# Mutating an antibody Fv against a bacterial lipoyl-binding domain-containing protein

Target, a bacterial lipoyl-binding domain-containing protein: MAYITMAAMYPTMTSGKVDEFLVDIGDTIKKGMPVAEIVAEGYFTLISEYTGTIKEIYVGEGEYVEVDTPIIEIEEEEGE

Starting Fv, numbered sequentially along each chain: VH: EVQLQESGAELMKPGASVKISCKATGYEGEVNIMEWIKQRPGHSLEWIGEIFVDSGLTYYNEKVKGKVTFTADASSNTAYMQLSSLTSEDSAVYYCARQEPPLYYWGQGTTLTVSS VL: DIELTQSPATLSVTPGDSVSLSCRASQSVSYFLHWYQQKSHESPRLLIKYVSIRLSGIPSRFSGSGSGTDFTLSINSVETEDFGVYFCQQDNQQPLTFGGGTKLDIK

Folding the sequences together gives this model.
Amino acid sequence: MAYITMAAMYPTMTSGKVDEFLVDIGDTIKKGMPVAEIVAEGYFTLISEYTGTIKEIYVGEGEYVEVDTPIIEIEEEEGE
Amino acid sequence: EVQLQESGAELMKPGASVKISCKATGYEGEVNIMEWIKQRPGHSLEWIGEIFVDSGLTYYNEKVKGKVTFTADASSNTAYMQLSSLTSEDSAVYYCARQEPPLYYWGQGTTLTVSS
Amino acid sequence: DIELTQSPATLSVTPGDSVSLSCRASQSVSYFLHWYQQKSHESPRLLIKYVSIRLSGIPSRFSGSGSGTDFTLSINSVETEDFGVYFCQQDNQQPLTFGGGTKLDIK
């Protein structure tokens, strides 16, 4: 299992808001694909560091989330 | 629902300056950035730059250096674009737009005609 | 600046035909490639964001694919309402840039 967390988009960031998810549970994603739009001091796009299937999404759109909090659970592809 | 209303069409002479406005209504987000795009007849769309309406911070396409100045009035949620030293190359439709992202909300366009 | 090259410049088709519109970037834009439709005397309308994500209300006959430098907008069974100019746009880096457009004409 792998987790996409709220990434620090700039050095002093402590939290961000998930403005919109670009993926749903069951979607197949590849490394580099955008998965969410994040609002902090500007718009940022959260990208996946993993290739696999979205298994769960832990937060809702509009929620503020501290940096490093898990947002999306991914089942990675075997034989990576 | 965000709506962007631009000022009306302008007919200008070479060498003059013009100021185009874009008023946003229905905006409730934390990020207040207005984008500006130029479209000449028979040409593609060209990104001019953006202004952070609340702070006044600006970013310009290098290609418009010295031609364009952005300002904003945060209390009225209105962005302004001033074009100076007008030439026929400035004749175009000018759009304001907002990202959601990407560029999703567009003004109706302001037609600028520069003729002698 | 990232140059986006669209081809062909013009397509003339009969309703019911299927078409593919090409957009090629001069360097990788990853998945930060979006498609717009512009009809005469109207503002651009966002159709597809991030290569393949159709906006709400956009007919399923529109689809997008690609990554990196080569991207395609496909329209299955073109309808008369689809005529207009189609632009690709990247926001992987500033300045934001647009392709030259493909004009879709109905025969």

All structures and binding effects here are computed estimates that would need confirming by experiment.

## Round 1: light K49D

With light K49D present, the binder's hold on the target was predicted to loosen greatly. Light K49, a framework residue, had formed a salt bridge with target E20. Aspartate probably turned that attraction into repulsion, although the variant could not be placed reliably on the target.

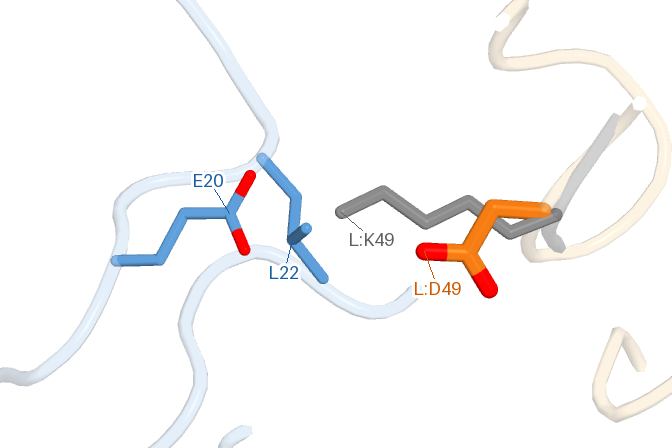
Light K49D overlaid on the earlier pose near target E20 and L22, with the old side chain gray, the new one orange and target residues blue. In every panel, a dashed line is a polar contact in that particular model; the text goes by what most predictions agree on, which may be fewer bonds.

## Round 2: heavy Y104Q

Grafting heavy Y104Q onto the baseline, the best design so far, left its predicted grip about the same. Neither tyrosine nor glutamine at this CDR-H3 position touched the target consistently. The starting design remained the baseline.

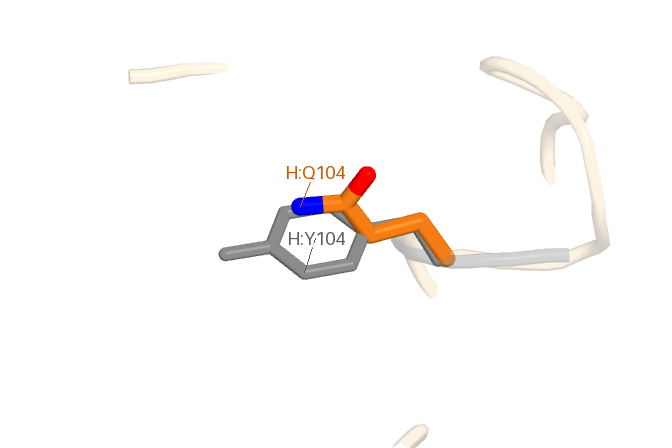
Heavy Y104Q, with no target residue close enough to draw.

## Round 3: heavy E30D

For heavy E30D, expected binding was on par with the baseline's. In CDR-H1, the shorter aspartate kept the hydrogen bond to target Y64, added a salt bridge to K17 and rested against V39. The added contacts brought no clear gain, and the mutation was not kept.

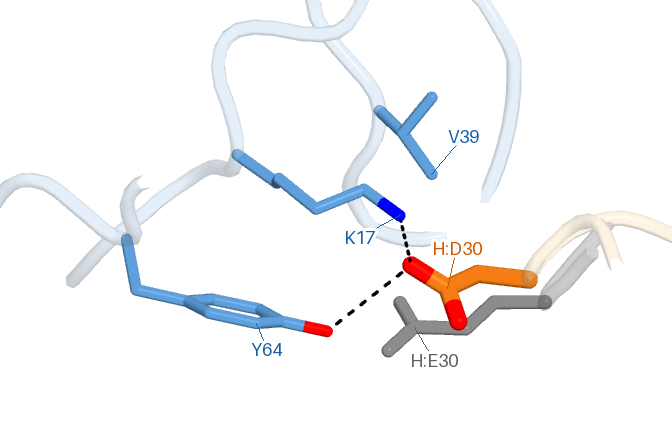
Heavy E30D with target K17, V39 and Y64.

## Round 4: light Y31N/Y50E

With light Y31N/Y50E in place, the modelled hold weakened sharply. Light Y31 in CDR-L1 had covered target G32, M33 and P34. Light Y50 in CDR-L2 had lain against target L22, P34, E37 and T45, hydrogen-bonding to E37. No dependable pose emerged, but losing both rings and bringing an acid near E37 were plausible causes.

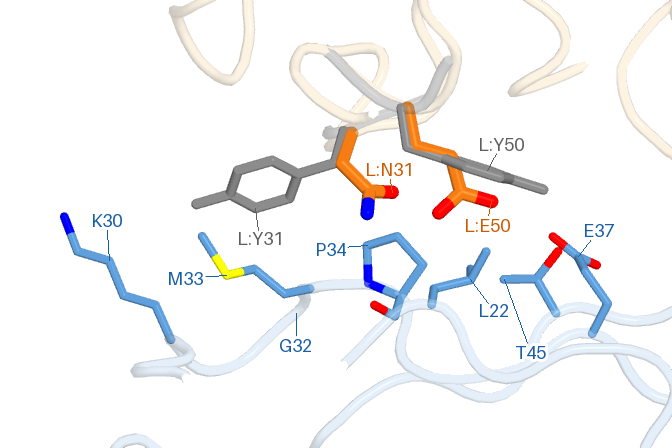
Light Y31N/Y50E overlaid on the earlier pose near target G32, M33, P34, E37 and T45.

## Round 5: light Y31F/K49R

Adding light Y31F/K49R loosened the baseline's predicted grip. Phenylalanine preserved the ring that had covered target G32 to P34, and arginine the charge that had paired with E20, yet the binding mode became uncertain. The lost hydroxyl or the bulkier cation may have mattered; this pairing could not distinguish them.

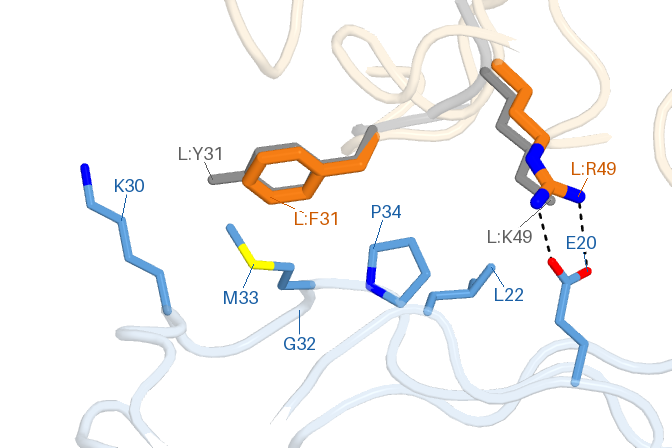
Light Y31F/K49R with target E20, G32, M33 and P34.

## Round 6: heavy V31W and light Y31Q

For heavy V31W with light Y31Q, expected binding was far weaker than the baseline's. Heavy V31 in CDR-H1 had nestled against target G42 and Y43, where tryptophan may have been too large, while glutamine removed the light-chain ring beside P34. Without a trustworthy pose, both explanations stayed tentative.

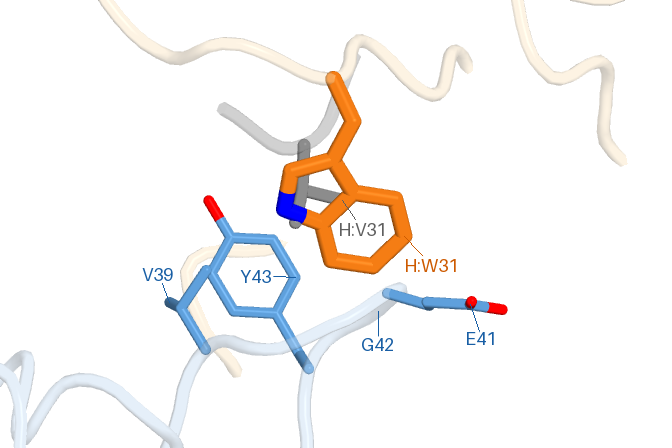
Heavy V31W overlaid on the earlier pose near target V39, E41, G42 and Y43.

## Round 7: heavy E100Y and light K49I

When heavy E100Y and light K49I were present, the computed hold slackened greatly. Heavy E100 in CDR-H3 had only grazed target D19, whereas light K49 had paired with E20. Losing that salt bridge was the likelier cause, but the mutations came together and the variant's placement was unresolved.

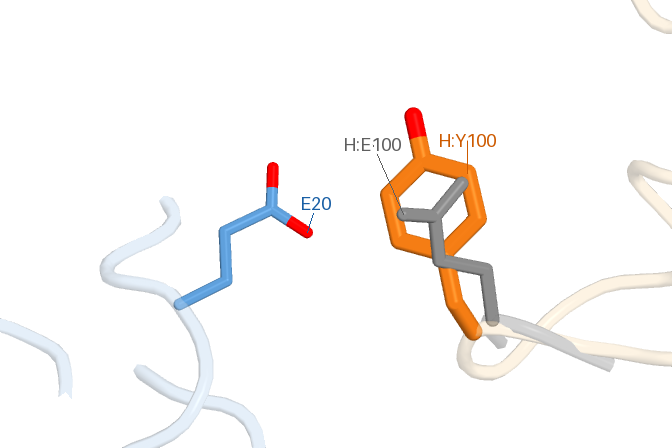
Heavy E100Y overlaid on the earlier pose near target E20.

## Round 8: heavy E100K/Y104Q

Grafting heavy E100K/Y104Q onto the baseline improved its predicted grip. Where glutamate had brushed the like-charged target D19, lysine formed a salt bridge. Heavy Q104 still made no lasting contact and had been neutral alone, so the charge reversal probably supplied the gain. Both mutations entered the baseline.

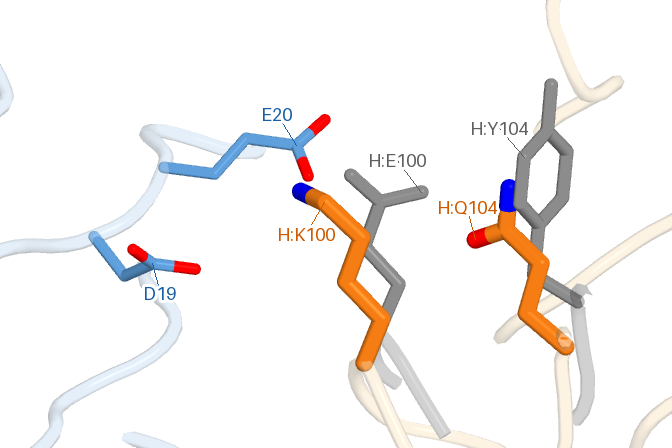
Heavy E100K/Y104Q with target D19 and E20.

## Round 9: light Y50R

For light Y50R, expected binding fell below the new baseline's. Arginine formed a salt bridge with target E37 and kept a hydrogen bond that tyrosine had made to T45, but gave up the packing against L22, P34, E37 and T45. The ring's broad fit was apparently worth more than a charge pair.

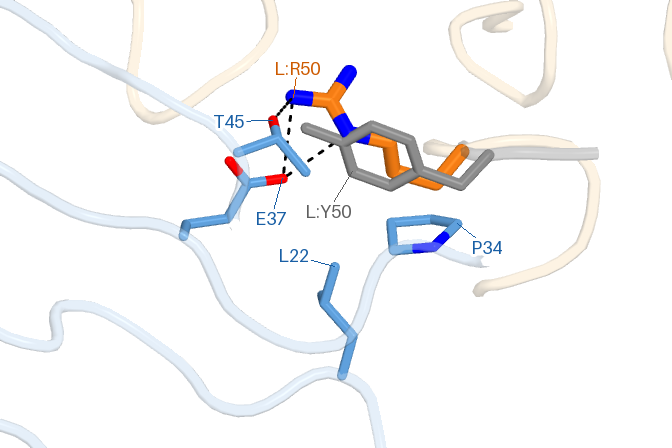
Light Y50R with target L22, P34, E37 and T45.

## Round 10: heavy K100E/P101N

With heavy K100E/P101N present, the hold was predicted to loosen. Glutamate touched and hydrogen-bonded to target Y43, but replaced the D19 salt bridge with neighboring negative charges. Next along CDR-H3, asparagine kept proline's contact with target Y43 and lost the one with E37. Either change could have contributed.

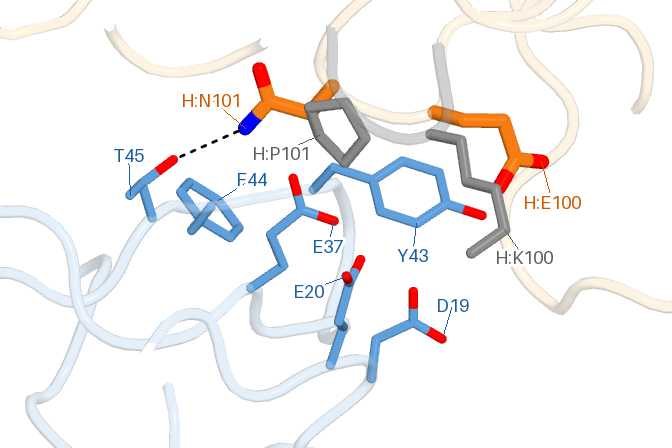
Heavy K100E/P101N with target D19, E37 and Y43.

## Round 11: heavy V31T and light I53F

Introducing heavy V31T and light I53F weakened the baseline's modelled grip. Threonine still sat against target G42 and Y43, but lacked the backbone hydrogen bond that valine made to Y43 in this baseline. In CDR-L2, phenylalanine met target L22 as isoleucine had. The missing bond was a possible cause, though neither mutation was isolated.

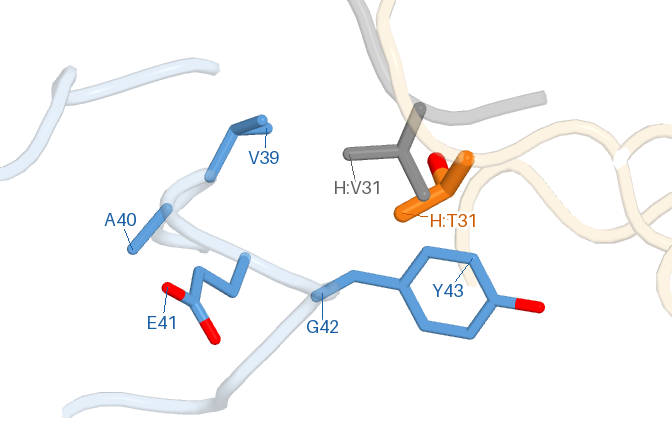
Heavy V31T with target G42, Y43 and their neighbors.

## Round 12: heavy K100E and light V51A

For heavy K100E with light V51A, binding was expected to be weaker than the baseline's. Light position 51 in CDR-L2 stayed essentially clear of the target with either residue. Heavy E100 again traded the salt bridge for a like charge beside target D19, strengthening the inference that an acid was unwelcome there.

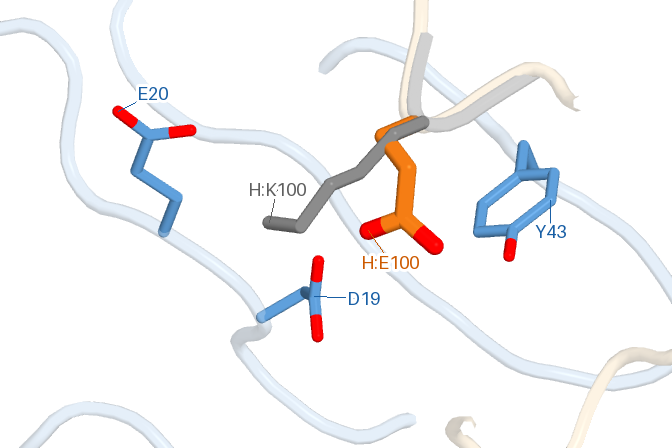
Heavy K100E with target D19, E20 and Y43.

## Round 13: heavy M34I/Q99R

With heavy M34I/Q99R in place, the predicted hold tightened. Position 34 in CDR-H1 made no persistent contact before or after, and R99 in CDR-H3 only skimmed target Y43, as glutamine had. Heavy K100 even lost its salt bridge to target D19. The contacts did not explain the gain. Both mutations were carried forward.

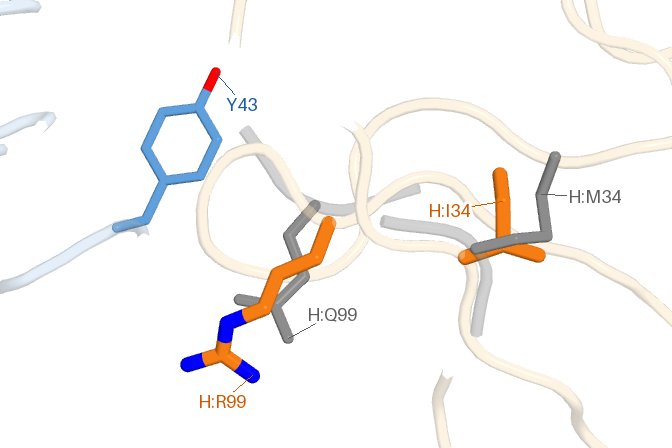
Heavy M34I/Q99R with target Y43.

## Round 14: heavy R99M/K100N

Grafting heavy R99M/K100N onto this baseline loosened its computed grip. Methionine lost arginine's faint contact with target Y43. Heavy K100 had by now settled against Y43, whereas asparagine scarcely reached it or D19. Reduced packing and the removal of positive charge near an acidic surface may both have counted.

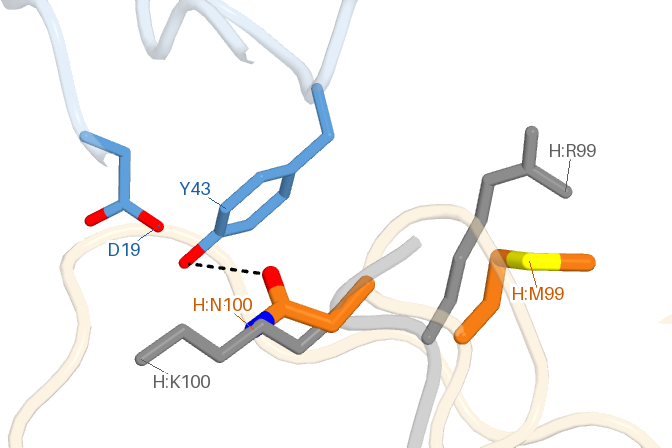
Heavy R99M/K100N with target D19 and Y43.

## Round 15: heavy P102V

For heavy P102V, expected binding was far stronger than the baseline's. Proline had made no regular contact, and valine only brushed target E37. Elsewhere, however, target Y43 gained packing from heavy I33, a hydrogen bond from heavy R98 and a backbone hydrogen bond from heavy V31. Releasing proline's backbone constraint perhaps let CDR-H3 and its neighbors settle around that ring. The mutation joined the baseline.

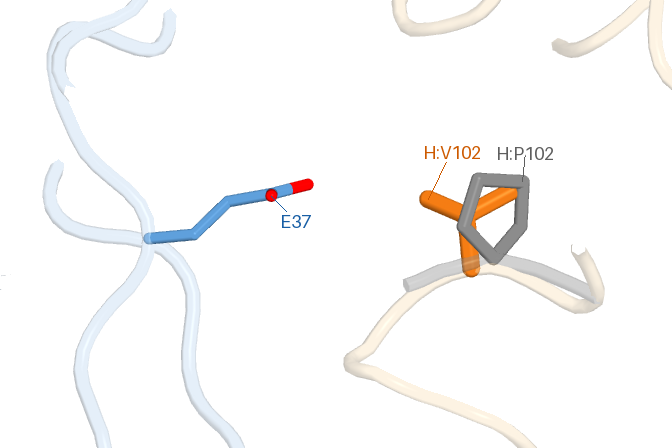
Heavy P102V with target E37.

## Round 16: heavy R98L and light Y50N

With heavy R98L and light Y50N present, the hold was predicted to loosen greatly. Leucine lost the CDR-H3 arginine's hydrogen bond to target Y43. Asparagine touched only target P34, giving up tyrosine's other packing and its hydrogen bonds to E37 and T45.

CDR-H1 contacts shifted too: heavy Y27 hydrogen-bonded to target Y43, heavy E30 met V39 and heavy V31 met G42, while Y43 lost the V31 backbone bond and the I33 packing. The new contacts evidently did not compensate, and the baseline stood.

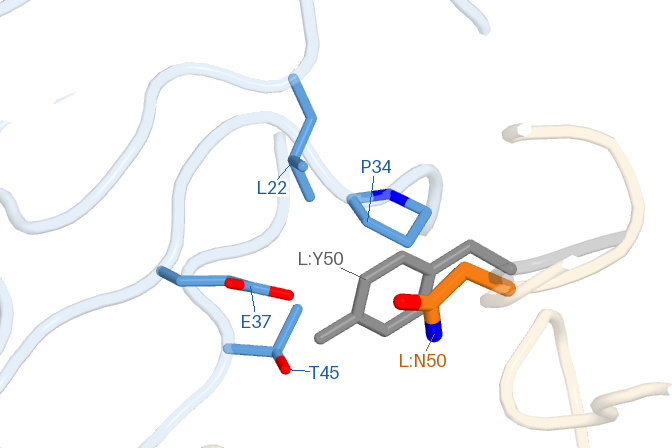
Light Y50N with target L22, P34, E37 and T45.

## The resulting design

The best design was the round 15 baseline, carrying heavy M34I/Q99R/E100K/P102V/Y104Q and an unchanged light chain. It was predicted to bind far better than the start, with a confidently modelled interface.

Final sequence: VH: EVQLQESGAELMKPGASVKISCKATGYEGEVNIIEWIKQRPGHSLEWIGEIFVDSGLTYYNEKVKGKVTFTADASSNTAYMQLSSLTSEDSAVYYCARRKPVLQYWGQGTTLTVSS VL: DIELTQSPATLSVTPGDSVSLSCRASQSVSYFLHWYQQKSHESPRLLIKYVSIRLSGIPSRFSGSGSGTDFTLSINSVETEDFGVYFCQQDNQQPLTFGGGTKLDIK

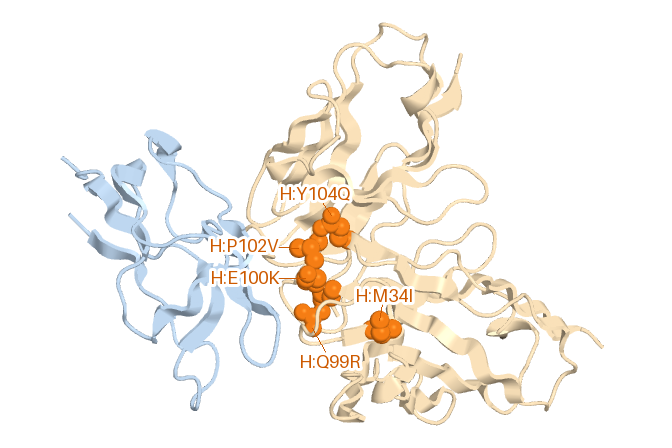
The final complex, with the target pale blue, the binder pale orange and the side chains that differ from the start as orange spheres.

## What this target wants from a binder

The predictions favored surrounding target Y43 with the heavy chain: compact nonpolar V31, I33 and P101 and the long K100 side chain for packing, with E30, R98 and the V31 backbone for hydrogen bonds. Positions with little direct contact also counted. Valine was preferred to proline at heavy 102, and heavy I34/R99 helped as a pair.

On the light chain, they favored keeping aromatic residues: Y31 over target G32 to P34, F32 against T45 and I47, and Y50 spanning L22, P34, E37 and T45, with I53 also meeting L22. Every variant replacing either tyrosine fared worse, although only Y50R was tested alone.

Near the target's acidic D19, E20 and E37, the predictions favored lysine at heavy 100 and at light 49, which ended up bridging E20 and E37. They argued against acids at those positions, against trading the light Y50 ring for a charge, and more tentatively against bulk or polarity at heavy 31.